User: The target is a nicotinamidase from Microbacteriaceae: MAKALLVIDVQVDFCEGGVLACAGGAITAKRITEHLESNKGAYDYVIASRDWHKANNENGGHFAAKDESPDFKTSWPEHCVEDELGSQYHANLDTSLIDIHIKKGQGANGYSIFEGIDDAGTSFPDLVNDLQITQVDVVGIATDYCVLASSMDAKKFGLAVRVITGLTAGVSQDSTENAIDDMVDRGIEVNPVYEAN

The starting design is a nanobody: DVQLVESGGGLVQAGGSLGLSCAASGTISDIFVVGWYRQAPGKQREMVATSGLFFGPYYADSAKGRFTISRDNAKNTVYLQMNSLKPEDTAVYYCNYLRPIRLGDFVDYWGQGTQVTVSS

A model of the two together, with the target as the first chain:
């Protein structure tokens, strides 16, 4: 019944100058804002997610253990720590255009918006059902990580899913290309540009 | 096939300096993180320094302030400048290139190692 835009993890730490910066993070944030400004009324809900990790905590293995180094495979340096600058939305993303905010990774390991909760403690899957969302466009950071995981979960949950790759930034070229192929194979629509209808 | 070749190791007196380099022989199409690791006799391999393409660098506590990682992406080469060397830095030093394939799937490239020996 309803259509939403999912804006995945457009945060300072994933953009240029951040702890786990992706190339094109800042321009992606700007392009998402421009997309929303140019397409008012295209979505019933604009829902944004953020990683919101605990400081001095392994976050379920997402941060490297005390006295260990991150491997950059499954464990990472501290990033997107709750209430710190790195966890905030990038300045180029106009947050006045966002209806619902989802936080994930609070003491836990994971990549998908489906693992997140809103400020009231409602899980994202429950919100999807409560708001009768049946279609989503997915944008944000990173194409090959959190965007991929969130899109796969959305498809598995039964939603019609479209990823707009011109509004995403990826970690690496090979893994981004593979992520796109995997999404297409799963029946996710993947387009470089937004198309109405 | 890609091989990583370390150079610059050797014998140096405490307080001295060494520069290590690591060059790829072959084509690496997509590098995410590069790093230097070391293994002393009887110890596990440990990270010394790592650097992402767009983030870092990161250092082990034992290396901070004395070691500097750098990379030359055009030459596909990573460097480790080691200053104020201590006998405790004696180890085989390995370079590592990390290439992601998909979420949860990675390829590691490791060099054969270069010996660094710091005499007192």
């Amino acid at each position: 019944m309803a259509k939403a835009l999912l804006v995945i993890d457009v945060q300072v730490d994933f953009c240029e100058g951040g702890v786990l910066a992706c190339a094109g993070g800042a321009i992606t944030a700007k392009r998402i804002t421009e997309h929303l400004e140019s397409n008012k009324g295209a979505y019933d809900y604009v829902i944004a997610s953020r990683d919101w990790h605990k400081a001095n905590n392994e976050n379920g293995g997402h941060f490297a253990a005390k006295d260990e180094s991150p491997d950059f495979k499954t464990s990472w340096p501290e990033h997107c720590v709750e209430d710190e600058l790195g966890s905030q939305y990038h300045a180029n993303l106009d947050t006045s255009l966002i209806d619902i905010h989802i936080k994930k990774g609070q003491g836990a390991n994971g990549y998908s918006i489906f693992e997140g909760i809103d400020d009231a403690g409602t899980s994202f899957p429950d919100l999807v059902n409560d708001l009768q969302i049946t279609q989503v466009d997915v944008v944000g950071i990173a194409t090959d990580y959190c965007v991929l995981a969130s899109s796969m979960d959305a498809k598995k949950f039964g939603l019609a899913v479209r990823v707009i790759t011109g509004l995403t930034a990826g970690v690496s070229q090979d893994s981004t290309e593979n992520a796109i192929d995997d999404m297409v194979d799963r029946g996710i629509e993947v387009n470089p540009v937004y198309e109405a209808n | 096939d890609v091989q990583l070749v370390e150079s610059g190791g050797g014998l140096v007196q405490a307080g001295g300096s060494l520069g290590l380099s690591c060059a790829a022989s072959g084509t690496i199409s997509d590098i995410f993180v590069v790093g230097w690791y070391r293994q002393a006799p009887g110890k596990q391999r440990e990270m010394v320094a790592t650097s992402g393409l767009f983030f870092g660098p990161y250092y082990a506590d034992s290396a901070k302030g004395r070691f500097t990682i750098s990379r030359d992406n055009a030459k596909n080469t990573v460097y480790l400048q080691m200053n104020s060397l201590k006998p405790e830095d004696t180890a085989v030093y390995y370079c590592n290139y990390l290439r992601p394939i998909r979420l949860g799937d990675f390829v590691d490239y490791w060099g054969q190692g270069t010996q660094v020996t710091v005499s007192s």

How does it sit on the target?

Model: Every structure and outcome here reflects how a prediction model sees the interface, and none is measured. Numbering runs sequentially along each chain, without an antibody scheme.

In the binder's CDR1, D30 hydrogen-bonds to the target's S172 to D174 stretch, and F32 rests against target W76 and V171. In CDR2, F55 covers the hydrophobic target loop residues V19, L20 and F72. CDR3 lays L98 against target F72 and K73, and L103 against target Y111, Y145 and L148. Its R99, R102 and D108 form salt bridges with target D174, D182 and K73, respectively.

User: With that as the parent sequence, what does I101A do?

Model: It ranks worse. In CDR3, I101 hydrogen-bonds through its backbone to target N178, which alanine only grazes. Binder P100 picks up that bond and R102 gains contacts, but L103 loses target Y111 and Y145. The larger side chain may help hold the loop in position.

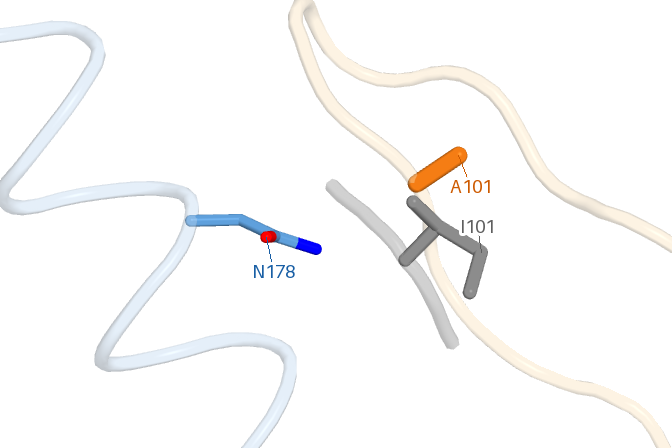
I101A beside target N178, with the old side chain gray, the new one orange and target residues blue. In every panel, a dashed line is a polar contact in that particular model; some don't hold up in repeat predictions, and the text doesn't count them.

User: What about F55N in CDR2?

Model: This change is expected to reduce affinity sharply. Asparagine still touches target L20 and F72, but trades packing against V19 for a hydrogen bond to its backbone, while binder Y58 loses its own bond there. A small amide seems a poor substitute for a ring on this hydrophobic patch.

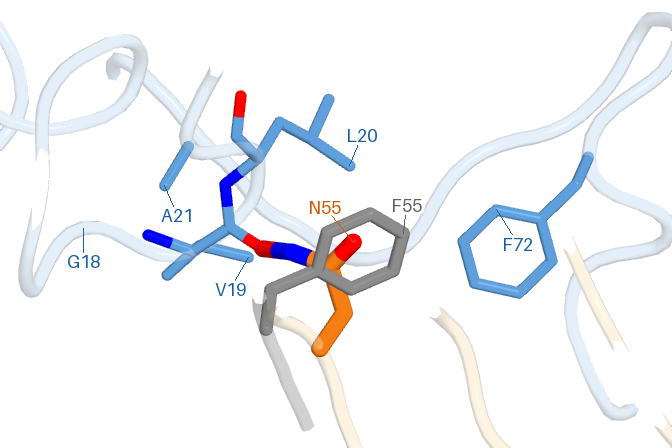
F55N with target G18, V19, L20, A21 and F72.

User: How do F54H and L103M fare together?

Model: The pair is computed to be favorable, and this candidate becomes the parent sequence. In CDR2, H54 meets target A21 and A23 as phenylalanine did. In CDR3, M103 keeps target Y111 and Y145 but leaves L148. Flexible methionine may fit the tyrosine rings better, though neither change can be credited alone.

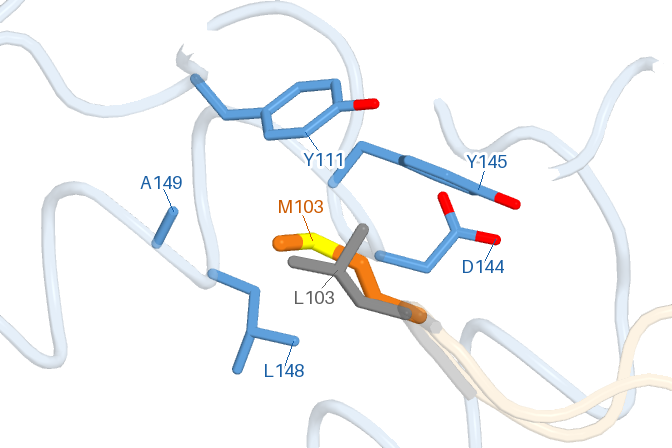
L103M with target Y111, Y145 and L148.

User: And H54R, Y58F and D108S?

Model: That candidate ranks far worse. R54 keeps target A23 but loses A21, and CDR2 position 58 moves from target P70, its contact in the parent sequence, to F72 and P77. Neutral S108 cannot keep the salt bridge to target K73, a plausible cost that is mixed up with the others.

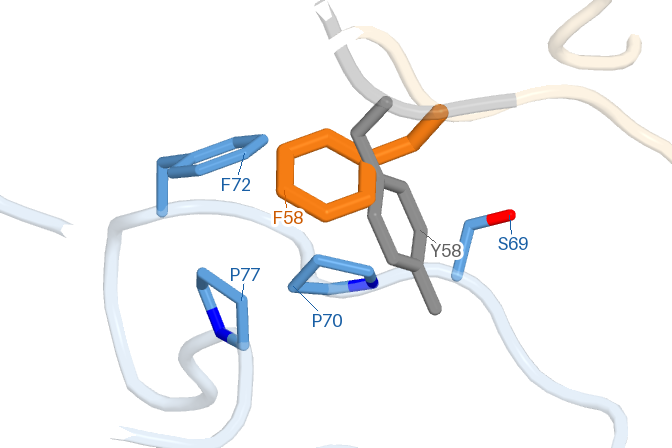
Y58F with target S69, P70, F72 and P77.

User: What if Y58F comes with R102K and D108K?

Model: Together they are predicted to destabilize the complex greatly. No reliable placement emerges, so the new contacts are unknown. D108K puts a positive charge where the binder paired with target K73, suggesting repulsion, while R102K alters the partner of target D182 and Y58F the ring beside target P70.

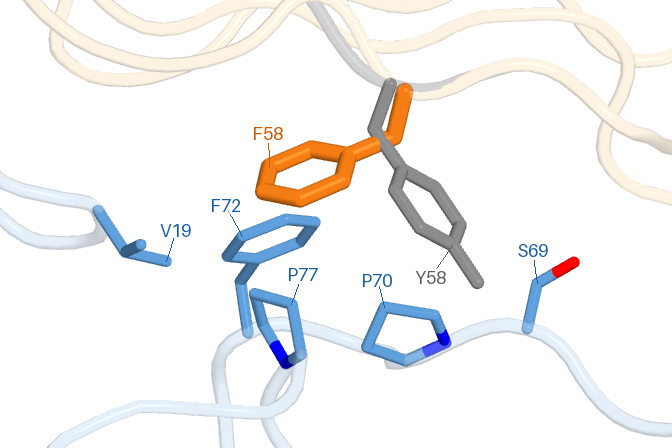
Y58F, laid onto the parent sequence's pose, with target S69, P70, F72 and P77.

User: What comes of F55Y, P100S and F106V?

Model: They are computed to be strongly unfavorable. Y55 keeps target V19, L20 and F72, and V106 in CDR3 still touches target K73. S100 exchanges packing on target S172 and S175 for a hydrogen bond to Y145. Binder L98 loses its packing and D108 its salt bridge, so the disturbance appears to spread along CDR3.

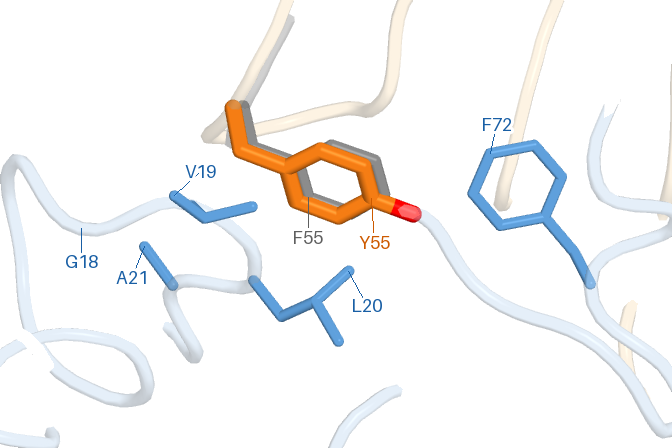
F55Y with target V19, L20 and F72.

User: How about L98E with R99Y?

Model: Expected affinity falls steeply. E98 stays against target K73 but forms no salt bridge and loses F72. Y99 touches target D174 without arginine's charge pairing, and binder D30 also loses D174. Giving up both hydrophobic packing and a salt bridge probably contributes.

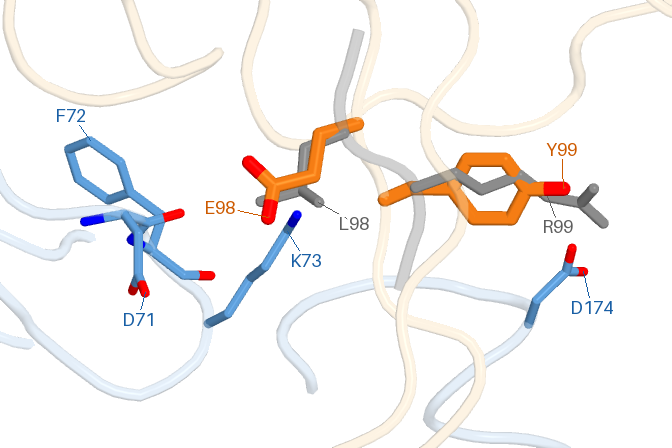
L98E and R99Y with target F72, K73 and D174.

User: What does F55R do?

Model: It ranks far worse, and the binder can no longer be placed with confidence. Phenylalanine lay on target V19, L20 and F72, where burying a charge would presumably be costly.

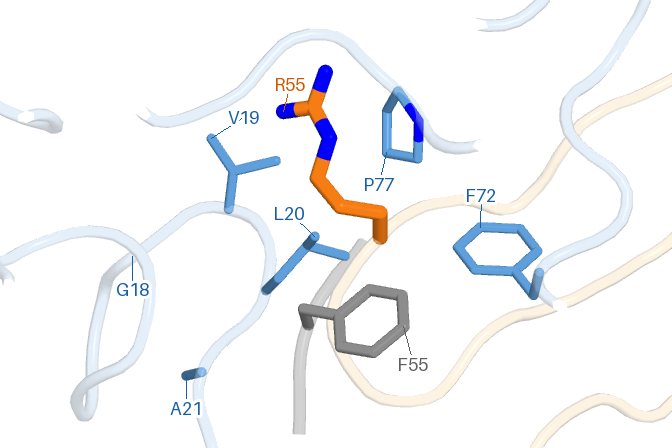
F55R with target V19, L20, F72 and P77.

User: And P100L?

Model: This change is predicted to stabilize the complex and joins the parent sequence. Proline touched target S172 and S175, whereas leucine keeps S175 and reaches Y145 and V171. Its longer nonpolar side chain likely covers hydrophobic surface that proline left open.

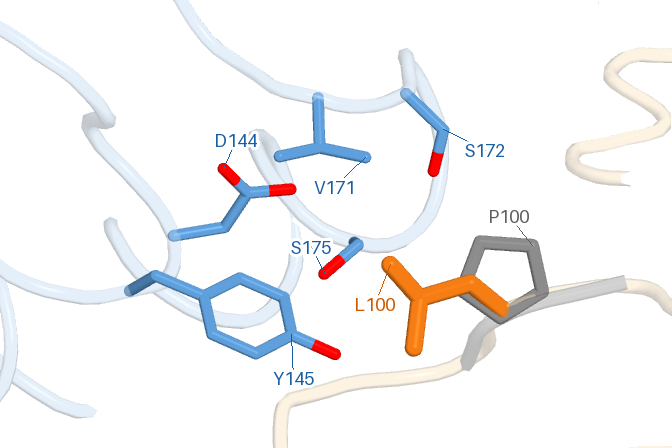
P100L with target Y145, V171, S172 and S175.

User: How do L98N, L100H and F106M compare?

Model: They rank far below the new parent sequence. N98 has no lasting contact where leucine met target F72 and K73. H100 hydrogen-bonds to target Y145 but loses V171, and M106 stays on target K73. Making both leucines polar is a likely cause, though no change is isolated.

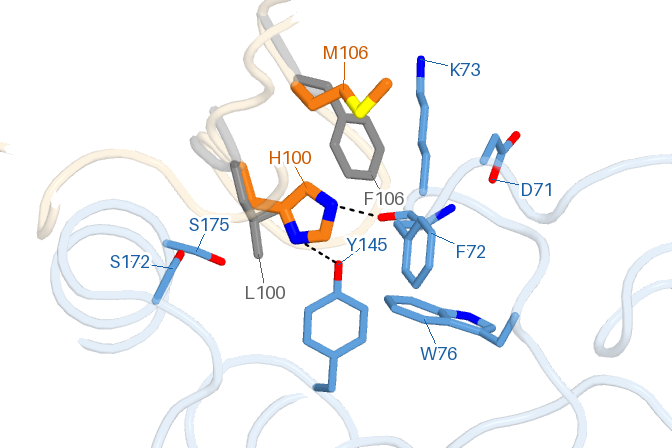
L100H and F106M with target K73, Y145 and S175.

User: What about L100R alone?

Model: It is computed to be unfavorable. Arginine keeps target Y145 and S175 and adds a hydrogen bond to Y145, but V171 drops away. The bond apparently does not repay the lost nonpolar contact.

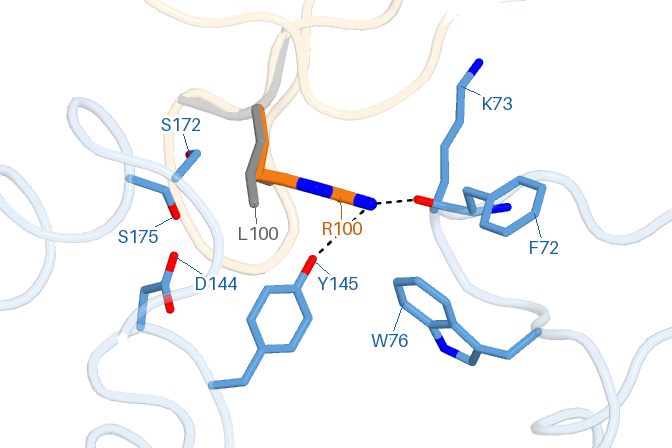
L100R with target Y145, S172 and S175.

User: And L98W?

Model: A large loss of affinity is predicted. Tryptophan touches target F72 and K73 just as leucine did, and elsewhere binder D30 loses its hydrogen bond to target S172. The ring may be too bulky, but the contacts do not explain so large an effect.

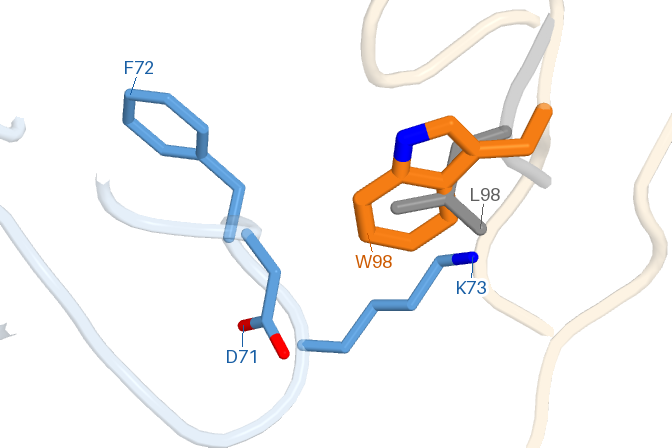
L98W with target D71, F72 and K73.

User: What happens with S29G, V34M and I101L?

Model: This candidate is expected to enhance affinity, and all three changes enter the parent sequence. In CDR1, G29 brushes target D174 where serine had no steady contact, and position 34 stays off the interface. L101 preserves the backbone hydrogen bond to target N178. Binder D30 actually loses contacts with target S172 and Q173, so the interface offers no clear reason for the gain.

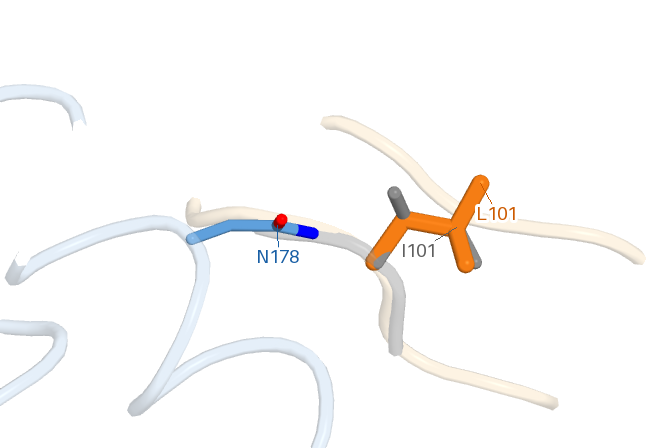
I101L beside target N178.

User: How about G29Y, T50E and L100N?

Model: The set is predicted to be strongly destabilizing. Y29 still only skims target D174. In CDR2, E50 replaces threonine against target F72, setting a charge beside a nonpolar ring. N100 hydrogen-bonds to target Y145 but gives up leucine's packing on Y145, V171 and S175. Either of those two changes could be costly.

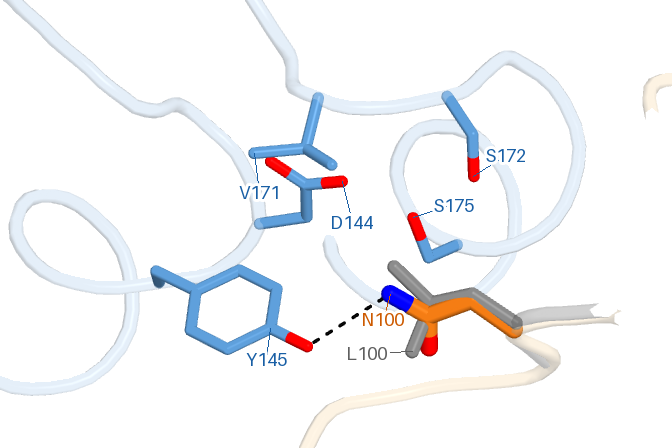
L100N with target Y145, V171 and S175.

User: What do F32W and L53K do?

Model: They rank worse. W32 adds target F72 to W76 and V171, while K53 in CDR2 loses leucine's contact with target S172. Binder H54 and L100 gain contacts with target A21 and S172, respectively. More contact evidently need not mean a better fit, and which change is responsible is unclear.

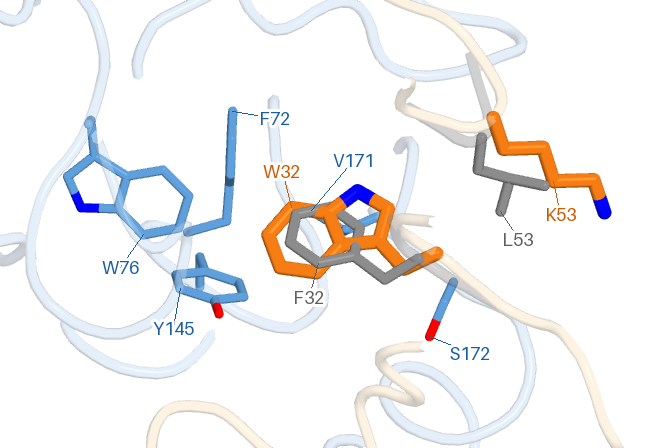
F32W and L53K with target F72, W76, V171 and S172.

User: And F55V, R102F and F106W?

Model: The combination is computed to be highly unfavorable, with no dependable binding arrangement. By inference, valine is too short to span the target patch that F55 covered, and F102 cannot form the salt bridge to target D182. The effect of a larger ring beside target K73 is unknown.

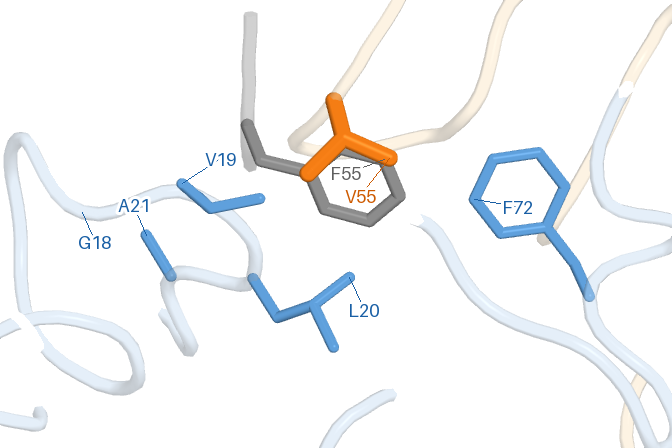
F55V with target V19, L20, A21 and F72.

User: What does M103Y do?

Model: It is expected to reduce affinity. Tyrosine meets the same target Y111 and Y145 as methionine, so the contacts leave this unexplained. A rigid ring may adapt less well to them.

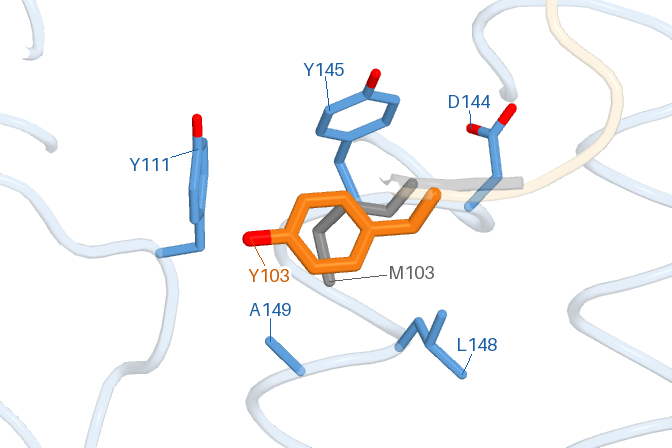
M103Y with target Y111, Y145 and L148.

User: Which design is best overall?

Model: The one carrying S29G, V34M, F54H, P100L, I101L and L103M ranks far better than the start, and its interface is predicted with confidence.

Its sequence is: DVQLVESGGGLVQAGGSLGLSCAASGTIGDIFVMGWYRQAPGKQREMVATSGLHFGPYYADSAKGRFTISRDNAKNTVYLQMNSLKPEDTAVYYCNYLRLLRMGDFVDYWGQGTQVTVSS

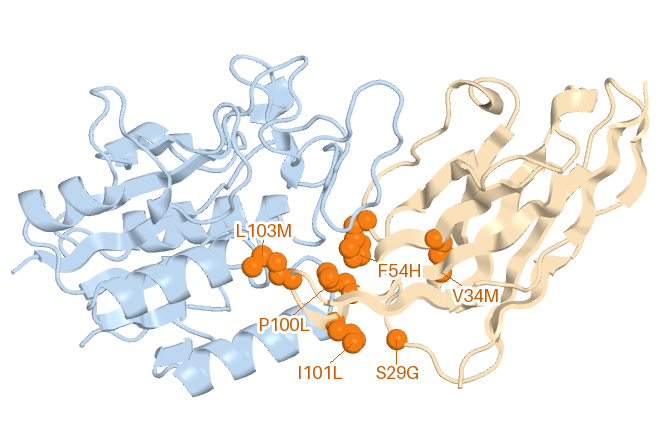
The whole final complex, with the target pale blue, the binder pale orange and side chains that differ from the start as orange spheres.

User: What does this target want from a binder?

Model: The predictions favor well-sized nonpolar side chains on the target's loops. The clearest are binder F55 on target V19, L20, A21 and F72, binder L98 on target F72 and K73, and binder L100 on target Y145 and V171. Methionine is preferred to tyrosine at binder 103, and isoleucine or leucine at 101 accompanies the backbone bond to target N178.

They also favor keeping binder R99, R102 and D108 paired with target D174, D182 and K73, although that evidence comes only from combined changes.

In the binder, they argue against polar or charged replacements at 55 and 100, tryptophan at 98 and alanine at 101. Candidates that trade hydrophobic packing at 55 or 100 for a new hydrogen bond consistently rank worse.